The target is a DUF4157 domain-containing protein from Actinophytocola sp.

Target sequence: MANFEYGKAGRPAQWIILDTGAWGRAEVPGNRIWIAPRTPCDKVYSVAVHEWTHHMQGVVYRTWAEVQRELAPYGGPEMVADCGALLLGATWIRYGCPGRYTTDAAAAILRGERP

Starting antibody Fv: VH: EVQLQQSGAELVKPGASVKLSCTASGFEDDFLLSHWVKQRPEQGLEWIGRIIRGNQDTKYDPKFQGKATITADTSSNTAYLQLSSLTSEDTAVYYCARLFPLYYWGQGTTLTVSS VL: DIVLTQSQKFMSTSVGDRVSVTCKASQNIGNWLAWYQQKPGQSPKALIYSASARVSGVPDRFTGSGSGTDFTLTISNVQSEDLAEYFCQQLSSDFYTFGGGTKLEIK

Structure prediction before any mutation:
């Protein structure tokens, strides 16, 4: 799971098995992604693609503050990450996906593009 | 195990306001996206709006702008629907729901507006 | 606004039959359509999302198909407990809309 390609824009991440207090975490911006070893086996993939979508938010934008501001119209970074996870085949999401407009924003992010 | 528990039936007079509640259980503390839906007898389902609690973002169908106010309690897993200036056309069952893609519906709250 | 039209308001069928409920959108909504079942006296229950994906726990005799503007919910091997009203819903726009419903009667 070094990266998830969606179009041409994939950038490798460093995947680290470590419990940071959450099932998954990503640097935004940055290249580190953490998955907790206690993550339920049937949710590991779904958590991983959620964090990958966060990683791609950091590829598209320069700071976490910019991510929060620019993604607010789409429901915020977590809703965009959940919609991105569903696009990548997640079977479980934690926060929710509002619908098409947030999913379209997630698709752009996964391609390395601004929505 | 996930449940949306709605407040009890209401009988109110025209011109009054009412505040309906929906409490989520079985979710993690991050229950962030709530929808409200109206159903009148012999009429279909009407989407009222939704709230994303994390960024306090609301969206309403234009028919309910000015009629409905959706809020959420930051200290609980509870969302609210307030209806103002009640008329007989507000007599309905009101549902709270989490929709796409993990669907949960509350049991509904019957509101009767009668003089 | 996106209008969803369910042209048949009432349908009658028998146990063991195959029945199809239709939904037509006023504009292209891709696959952004869900199907709901509402039994008498109960809350709606989602059956299908993304036009063809079954919600967890929904029997495989419920099948969704279509894309764009024309969508179908097919119930094969109809059972007596399938007595319900069936609604389509779109998630393509910022404002969700529902079809007017189709009441299925089991003879």
């Amino acid at each position: 799971m070094a990266n998830f390609e969606y179009g041409k824009a994939g950038r490798p991440a460093q995947w680290i098995i470590l419990d940071t207090g959450a099932w998954g975490r990503a640097e935004v911006p940055g290249n580190r992604i953490w998955i907790a070893p206690r993550t339920p086996c049937d949710k590991v993939y779904s958590v991983a693609v959620h964090e990958w979508t966060h990683h791609m938010q950091g590829v598209v934008y320069r700071t976490w503050a910019e991510v929060q501001r620019e993604l607010a119209p789409y429901g915020g970074p977590e809703m965009v990450a959940d919609c991105g996870a569903l696009l990548l085949g997640a079977t479980w999401i934690r926060y929710g996906c509002p619908g098409r407009y947030t999913t379209d924003a997630a698709a752009a992010i996964l391609r390395g593009e601004r929505p | 195990e996930v449940q949306l528990q709605q407040s009890g039936a209401e009988l109110v007079k025209p011109g009054a306001s009412v505040k309906l509640s929906c409490t989520a259980s079985g979710f993690e503390d991050d229950f962030l996206l709530s929808h409200w839906v109206k159903q009148r007898p012999e009429q279909g389902l009407e989407w009222i709006g939704r709230i994303i609690r994390g960024n306090q973002d609301t969206k309403y169908d234009p028919k309910f702008q000015g009629k409905a106010t959706i809020t959420a309690d930051t200290s609980s897993n509870t969302a609210y629907l307030q209806l103002s200036s009640l008329t007989s056309e507000d007599t309905a069952v009101y549902y709270c729901a989490r929709l796409f893609p993990l669907y949960y519906w509350g049991q509904g709250t019957t509101l009767t507006v009668s003089s | 606004d996106i209008v969803l039209t369910q042209s048949q308001k009432f349908m009658s069928t028998s146990v063991g039959d195959r029945v199809s409920v239709t939904c037509k959108a006023s504009q292209n909504i891709g696959n952004w359509l869900a199907w709901y079942q509402q039994k008498p006296g109960q809350s709606p229950k989602a059956l299908i999302y993304s036009a063809s994906a079954r919600v967890s726990g929904v029997p495989d005799r419920f099948t969704g198909s279509g894309s764009g503007t024309d969508f179908t919910l097919t119930i094969s091997n109809v059972q007596s407990e399938d007595l319900a009203e069936y609604f389509c819903q779109q998630l393509s726009s910022d404002f969700y809309t529902f079809g007017g419903g189709t009441k299925l009667e089991i003879k």

All structures and outcomes here are computational predictions, judged at the binding interface, and none has been measured.

The first design makes the edit H:Leu99→Gln (H: and L: mark the antibody's heavy and light chains, target residues have no prefix, and each chain is numbered sequentially). It is a poorer predicted binder than the start. H:Leu99 sits in CDR-H3 and has no consistent contact with the target, yet with glutamine there the complex cannot be modelled reliably. No lost contact explains this, though the leucine may support the loop in a way a polar side chain cannot. The start remains the current lead.

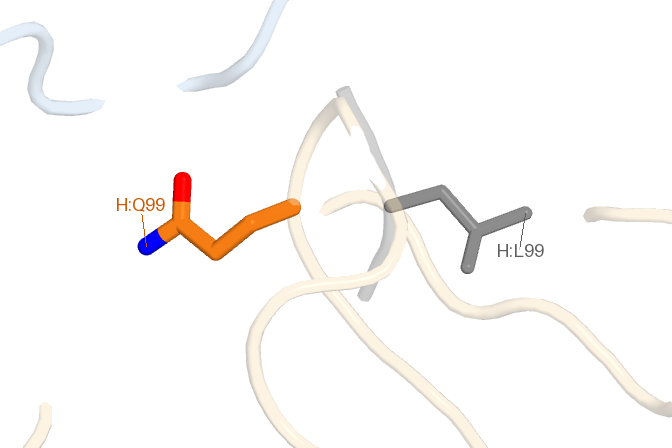
H:Leu99→Gln overlaid on the starting pose, with the old side chain gray and the new one orange; target residues, blue in the close-ups, are too distant to appear here. Each close-up shows one of several predicted models, with close polar atoms joined by dashes; only those that persist from model to model count as bonds in the text.

The next design, H:Phe31→Glu + H:Leu99→Gln, is also a poorer predicted binder. H:Phe31, in CDR-H1, has no lasting hold on the target in the starting structure, and the edited antibody finds no dependable placement. Both edits trade hydrophobic side chains for polar ones, but the glutamine is unfavorable alone, so this pair says little about the glutamate.

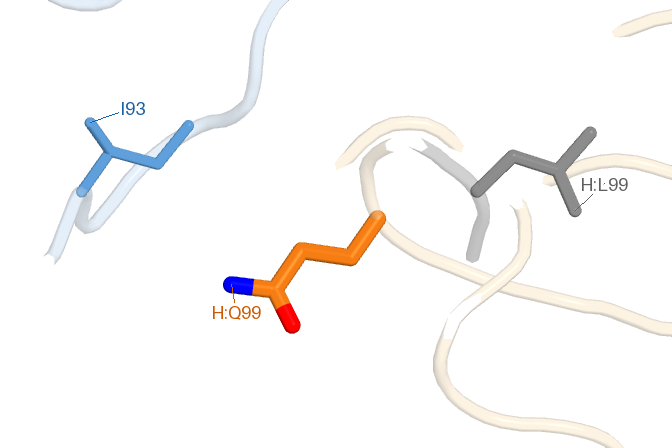
The H:Leu99→Gln edit of this pair, overlaid on the starting pose beside target Ile93.

With H:Leu33→Met + L:Tyr96→His, the result is a poorer predicted binder. In the current lead, H:Leu33 of CDR-H1 rests against Met79, Gly96 and Pro98, while L:Tyr96 of CDR-L3 hydrogen bonds to the Pro98 backbone. The new contacts are too uncertain to read. Methionine is more flexible than leucine and histidine has a shorter reach than tyrosine, so either might loosen the fit around Pro98. Neither edit is kept.

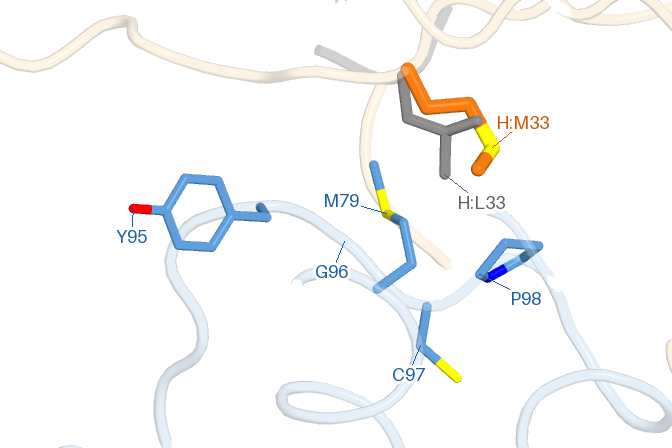
H:Leu33→Met on the starting pose, with target Met79 and the stretch from Tyr95 to Pro98.

On its own, H:Phe31→Glu gives a poorer predicted binder than the start. The antibody has no settled position on the target, and the phenylalanine had no steady contact to lose. One possible cause is charge: the glutamate follows H:Glu28, H:Asp29 and H:Asp30, and another acid may disturb an already very negative loop.

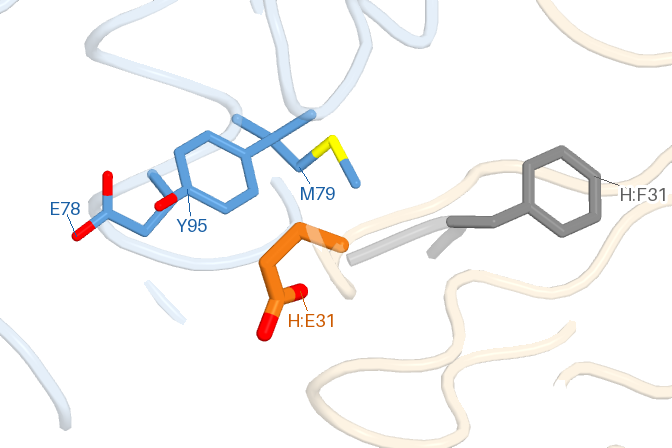
H:Phe31→Glu on the starting pose, near target Glu78, Met79 and Tyr95.

In CDR-L3, L:Leu91→Ser makes a poorer predicted binder. L:Leu91 forms a backbone-to-backbone hydrogen bond with Arg100, which serine could make in principle, but this design yields no trustworthy model of the complex. The leucine side chain may help hold its own backbone in position.

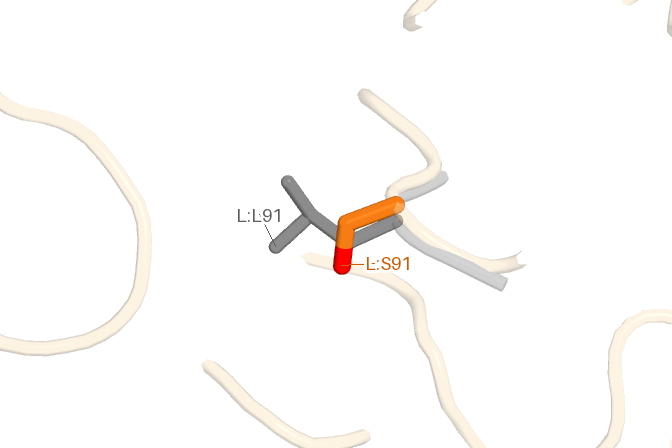
L:Leu91→Ser, with no target residue near enough to be drawn.

Pairing H:Leu99→Gln + L:Ser92→Asp likewise produces a poorer predicted binder. L:Ser92, in CDR-L3, hydrogen bonds to Arg100. An aspartate might be expected to turn that into a salt bridge, but the complex is too poorly defined to show one. Since H:Leu99→Gln is unfavorable by itself, the aspartate's share is unknown. The start is still the current lead.

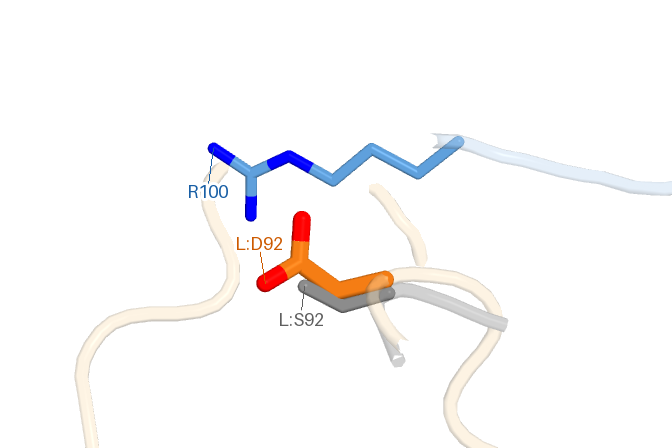
L:Ser92→Asp overlaid on the starting pose, next to target Arg100.

The design carrying H:Asp57→Tyr + L:Asp94→Gln is a far better predicted binder. H:Asp57, in CDR-H2, had no regular partner on the target, whereas the tyrosine lies against Ala72. L:Asp94, in CDR-L3, only grazed Tyr101, whereas the glutamine packs against it. Both edits replace a short, charged side chain with a longer, neutral one, which plausibly suits an alanine and an aromatic ring. Because they arrive together, neither can be given the credit alone.

Contacts also change elsewhere. H:Glu28 moves its salt bridge from Arg94 to Lys43, H:Asp29 settles against Trp92 and Arg94, and H:Arg98 gives up its hydrogen bond to the Arg94 backbone. This design becomes the current lead, and both edits are carried forward.

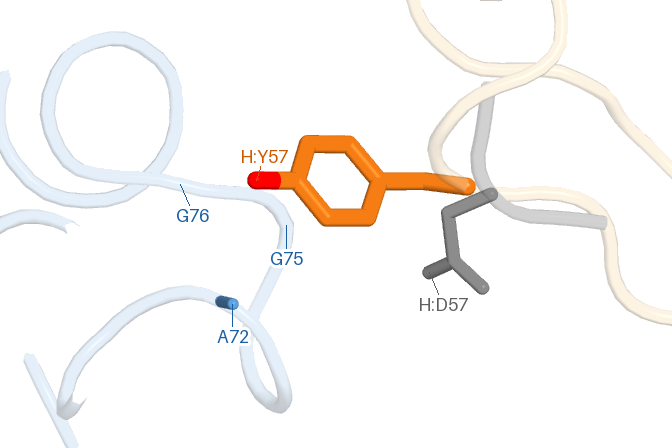
H:Asp57→Tyr with target Ala72, Gly75 and Gly76.

Applied to this new background, H:Phe31→Glu + H:Leu99→Gln gives a far poorer predicted binder. H:Leu99 still makes no steady contact, but H:Phe31 is now part of the interface, nestling against Ile93, Tyr95 and Gly96 and sharing a backbone hydrogen bond with Arg94. The edited antibody cannot be placed with confidence. A carboxylate is probably a bad match for that largely nonpolar patch, although either edit could be responsible.

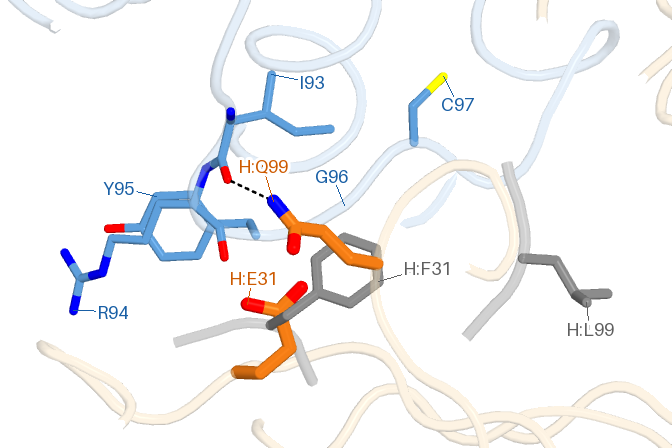
H:Phe31→Glu + H:Leu99→Gln with the target stretch from Ile93 to Cys97.

Taken alone, H:Leu99→Gln turns the current lead into a far poorer predicted binder. Again there is no direct contact to lose, and again no clear binding arrangement emerges. Its neighbors H:Phe100 and H:Pro101 both touch the target, so the leucine may matter by positioning them.

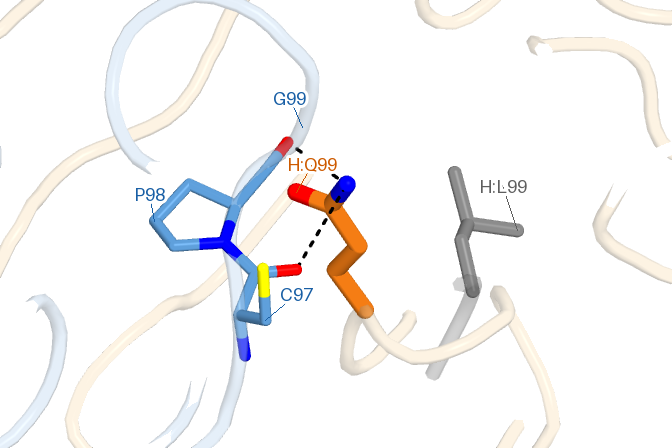
H:Leu99→Gln with target Cys97, Pro98 and Gly99.

L:Leu91→Ser, now made in the current lead, is a poorer predicted binder. This time the contacts can be read: serine keeps the backbone hydrogen bond to Arg100, while over on the heavy chain the backbone bond between H:Asp30 and Arg94 disappears. The smaller side chain may subtly alter how the antibody sits, so keeping a residue's own contact is no guarantee of keeping the others.

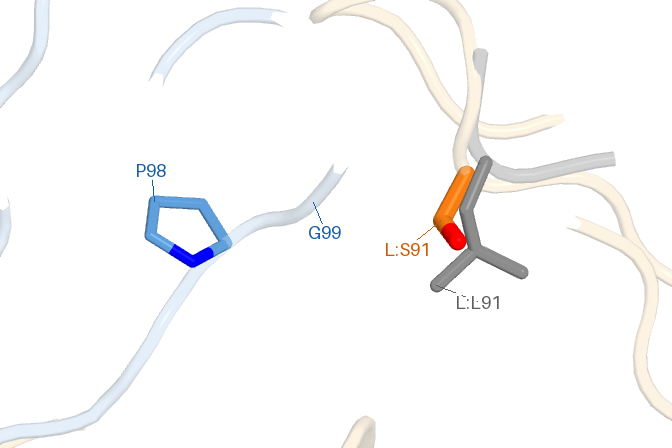
L:Leu91→Ser with target Pro98 and Gly99.

In CDR-H3, H:Phe100→Gly yields a far poorer predicted binder. The phenylalanine ring presses against Leu86 and Cys97, while glycine manages only a faint touch on Cys97. The antibody shifts, and although H:Leu33 gains contact with Met79, CDR-H1 loses the H:Glu28 salt bridge to Lys43, the H:Asp29 packing against Trp92 and the H:Asp30 backbone bond to Arg94. The ring appears to be a hydrophobic anchor for the wider interface.

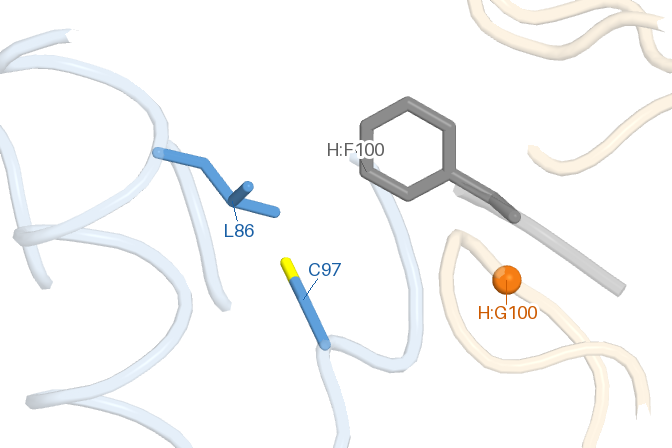
H:Phe100→Gly with target Leu86 and Cys97.

The edit L:Phe95→Ile, in CDR-L3, gives a better predicted binder. Neither side chain makes a persistent contact with the target, so the contacts do not explain the gain. The position lies between L:Gln94 and L:Tyr96, which both do, and a smaller, branched hydrophobic residue might let that loop sit more comfortably. The edit is kept, and this design is now the current lead.

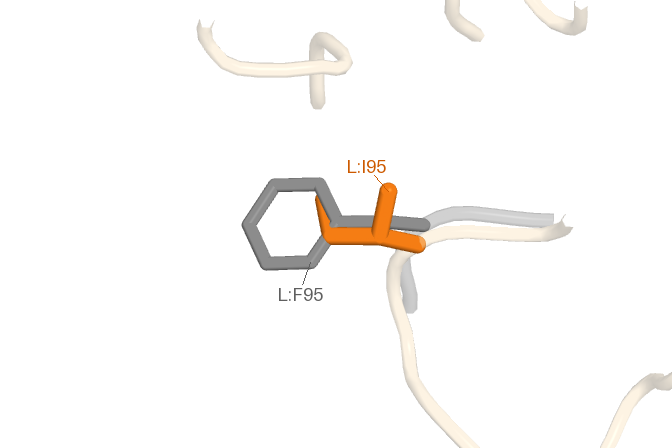
L:Phe95→Ile, with no target residue within drawing distance.

Against that lead, H:Phe31→Glu is a far poorer predicted binder. The phenylalanine lies along Ile93, Arg94, Tyr95 and Gly96, with its backbone hydrogen bonded to that of Arg94. With glutamate, the prediction settles on no reliable complex. The edit is isolated here, and the larger penalty than in the starting design fits the idea that the ring now has real packing to lose.

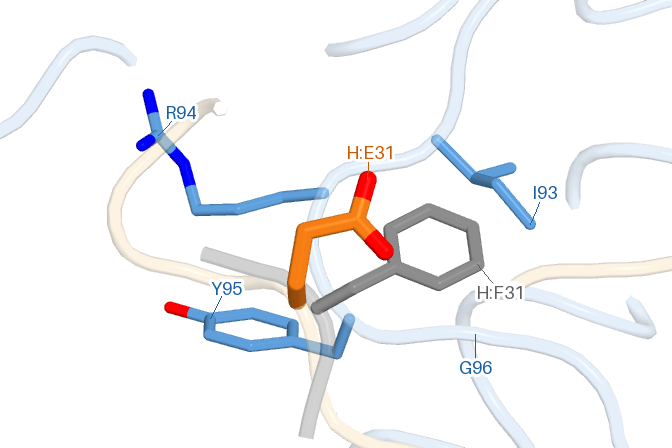
H:Phe31→Glu overlaid on the current lead's pose, with target Ile93, Arg94, Tyr95 and Gly96.

Combining H:Asp30→Pro + L:Leu91→Ser results in a far poorer predicted binder. H:Asp30 packs against Arg94 and Tyr95, and holds Arg94 through both a salt bridge and a backbone hydrogen bond. Proline, which has neither a charge nor a backbone NH, keeps none of this. H:Leu32 also loses its contact with Met79 and its backbone bond to Tyr95, and H:Glu28 parts from Lys43. L:Ser91 retains its bond to Arg100. The serine alone cost less in the previous lead, which suggests that proline adds to the damage, though it is not tested alone.

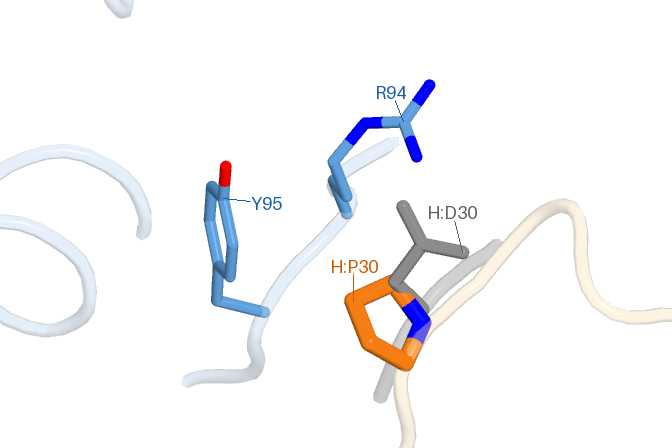
H:Asp30→Pro with target Arg94 and Tyr95.

The pair H:Asn55→Ser + L:Ser92→Asp makes a far poorer predicted binder. H:Asn55, in CDR-H2, only brushes Gly75, while L:Ser92 hydrogen bonds to Arg100. The edited complex is too uncertain to show what replaces these contacts. Both designs containing L:Asp92 fall behind, so an acid beside this arginine is no automatic gain, but each carries another edit that could be to blame.

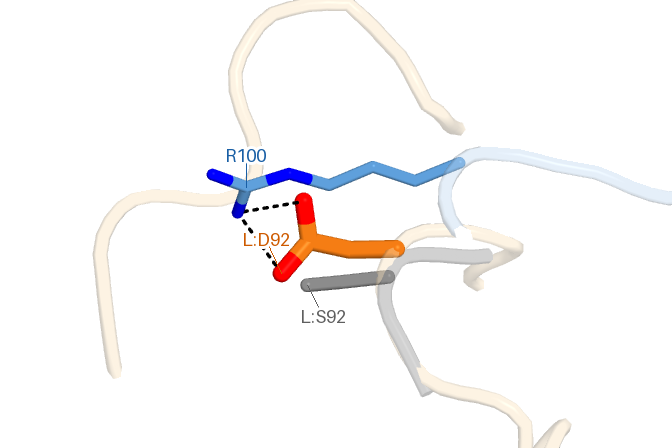
L:Ser92→Asp with target Arg100.

With H:Phe100→Leu, the design is a far poorer predicted binder than the current lead. Where phenylalanine sat against Leu86 and Cys97, leucine leaves the antibody without a convincing placement. Taken with the glycine result, this suggests that hydrophobicity is not enough, and that the site favors the size or flat shape of the ring.

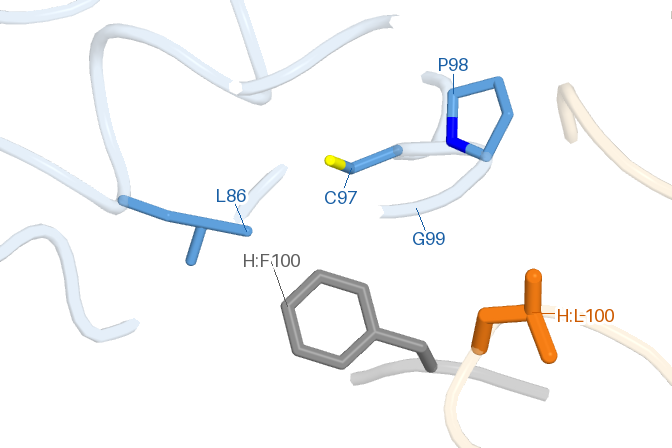
H:Phe100→Leu on the current lead's pose, with target Leu86, Cys97, Pro98 and Gly99.

The best design overall carries H:Asp57→Tyr + L:Asp94→Gln + L:Phe95→Ile. It is a far better predicted binder than the start, and its interface is modelled with moderate confidence.

Final sequence: VH: EVQLQQSGAELVKPGASVKLSCTASGFEDDFLLSHWVKQRPEQGLEWIGRIIRGNQYTKYDPKFQGKATITADTSSNTAYLQLSSLTSEDTAVYYCARLFPLYYWGQGTTLTVSS VL: DIVLTQSQKFMSTSVGDRVSVTCKASQNIGNWLAWYQQKPGQSPKALIYSASARVSGVPDRFTGSGSGTDFTLTISNVQSEDLAEYFCQQLSSQIYTFGGGTKLEIK

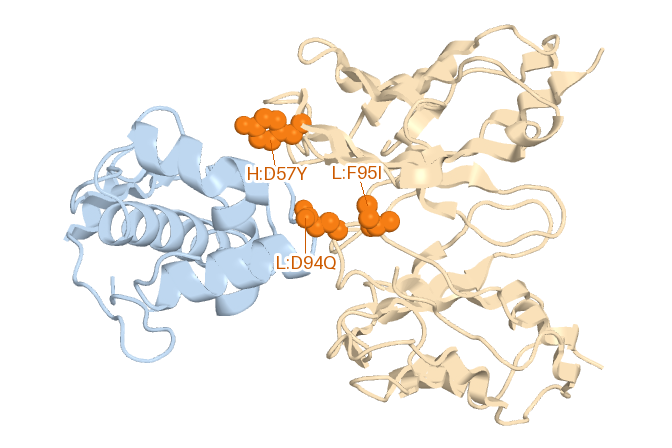
The whole final complex, with the target pale blue, the antibody pale orange and the side chains that differ from the start as orange spheres.

For this target, the predictions favor a binder that follows the loop from Trp92 to Gly99 and reaches the helices beside it. CDR-H1 carries much of the interface, with backbone hydrogen bonds from H:Asp30, H:Phe31 and H:Leu32 to Arg94 and Tyr95. The favored pattern has acids at H:28 and H:30 facing Lys43 and Arg94, a phenylalanine at H:31, and leucines at H:32 and H:33 against Met79, Tyr95 and Pro98. H:Ile52 adds packing on Gly75 and Met79, while H:Phe100 and H:Pro101 cover Leu86 and the nearby loop.

On the light chain, the modelled interface surrounds Arg100 with the ring of L:Trp32, the backbone of L:Leu91 and the small, polar L:Ser92, and L:Tyr96 bonds to the Pro98 backbone. Near Ala72 and Tyr101, the predictions prefer tyrosine at H:57 and glutamine at L:94, taken as a pair, to aspartates. They also prefer isoleucine to phenylalanine at L:95.

The predictions argue against glutamate at H:31, glycine or leucine at H:100 and, less certainly, proline at H:30 and aspartate at L:92. They also disfavor the polar replacements tried for H:Leu99 and L:Leu91, whose hydrophobic side chains seem to matter even without packing on the target.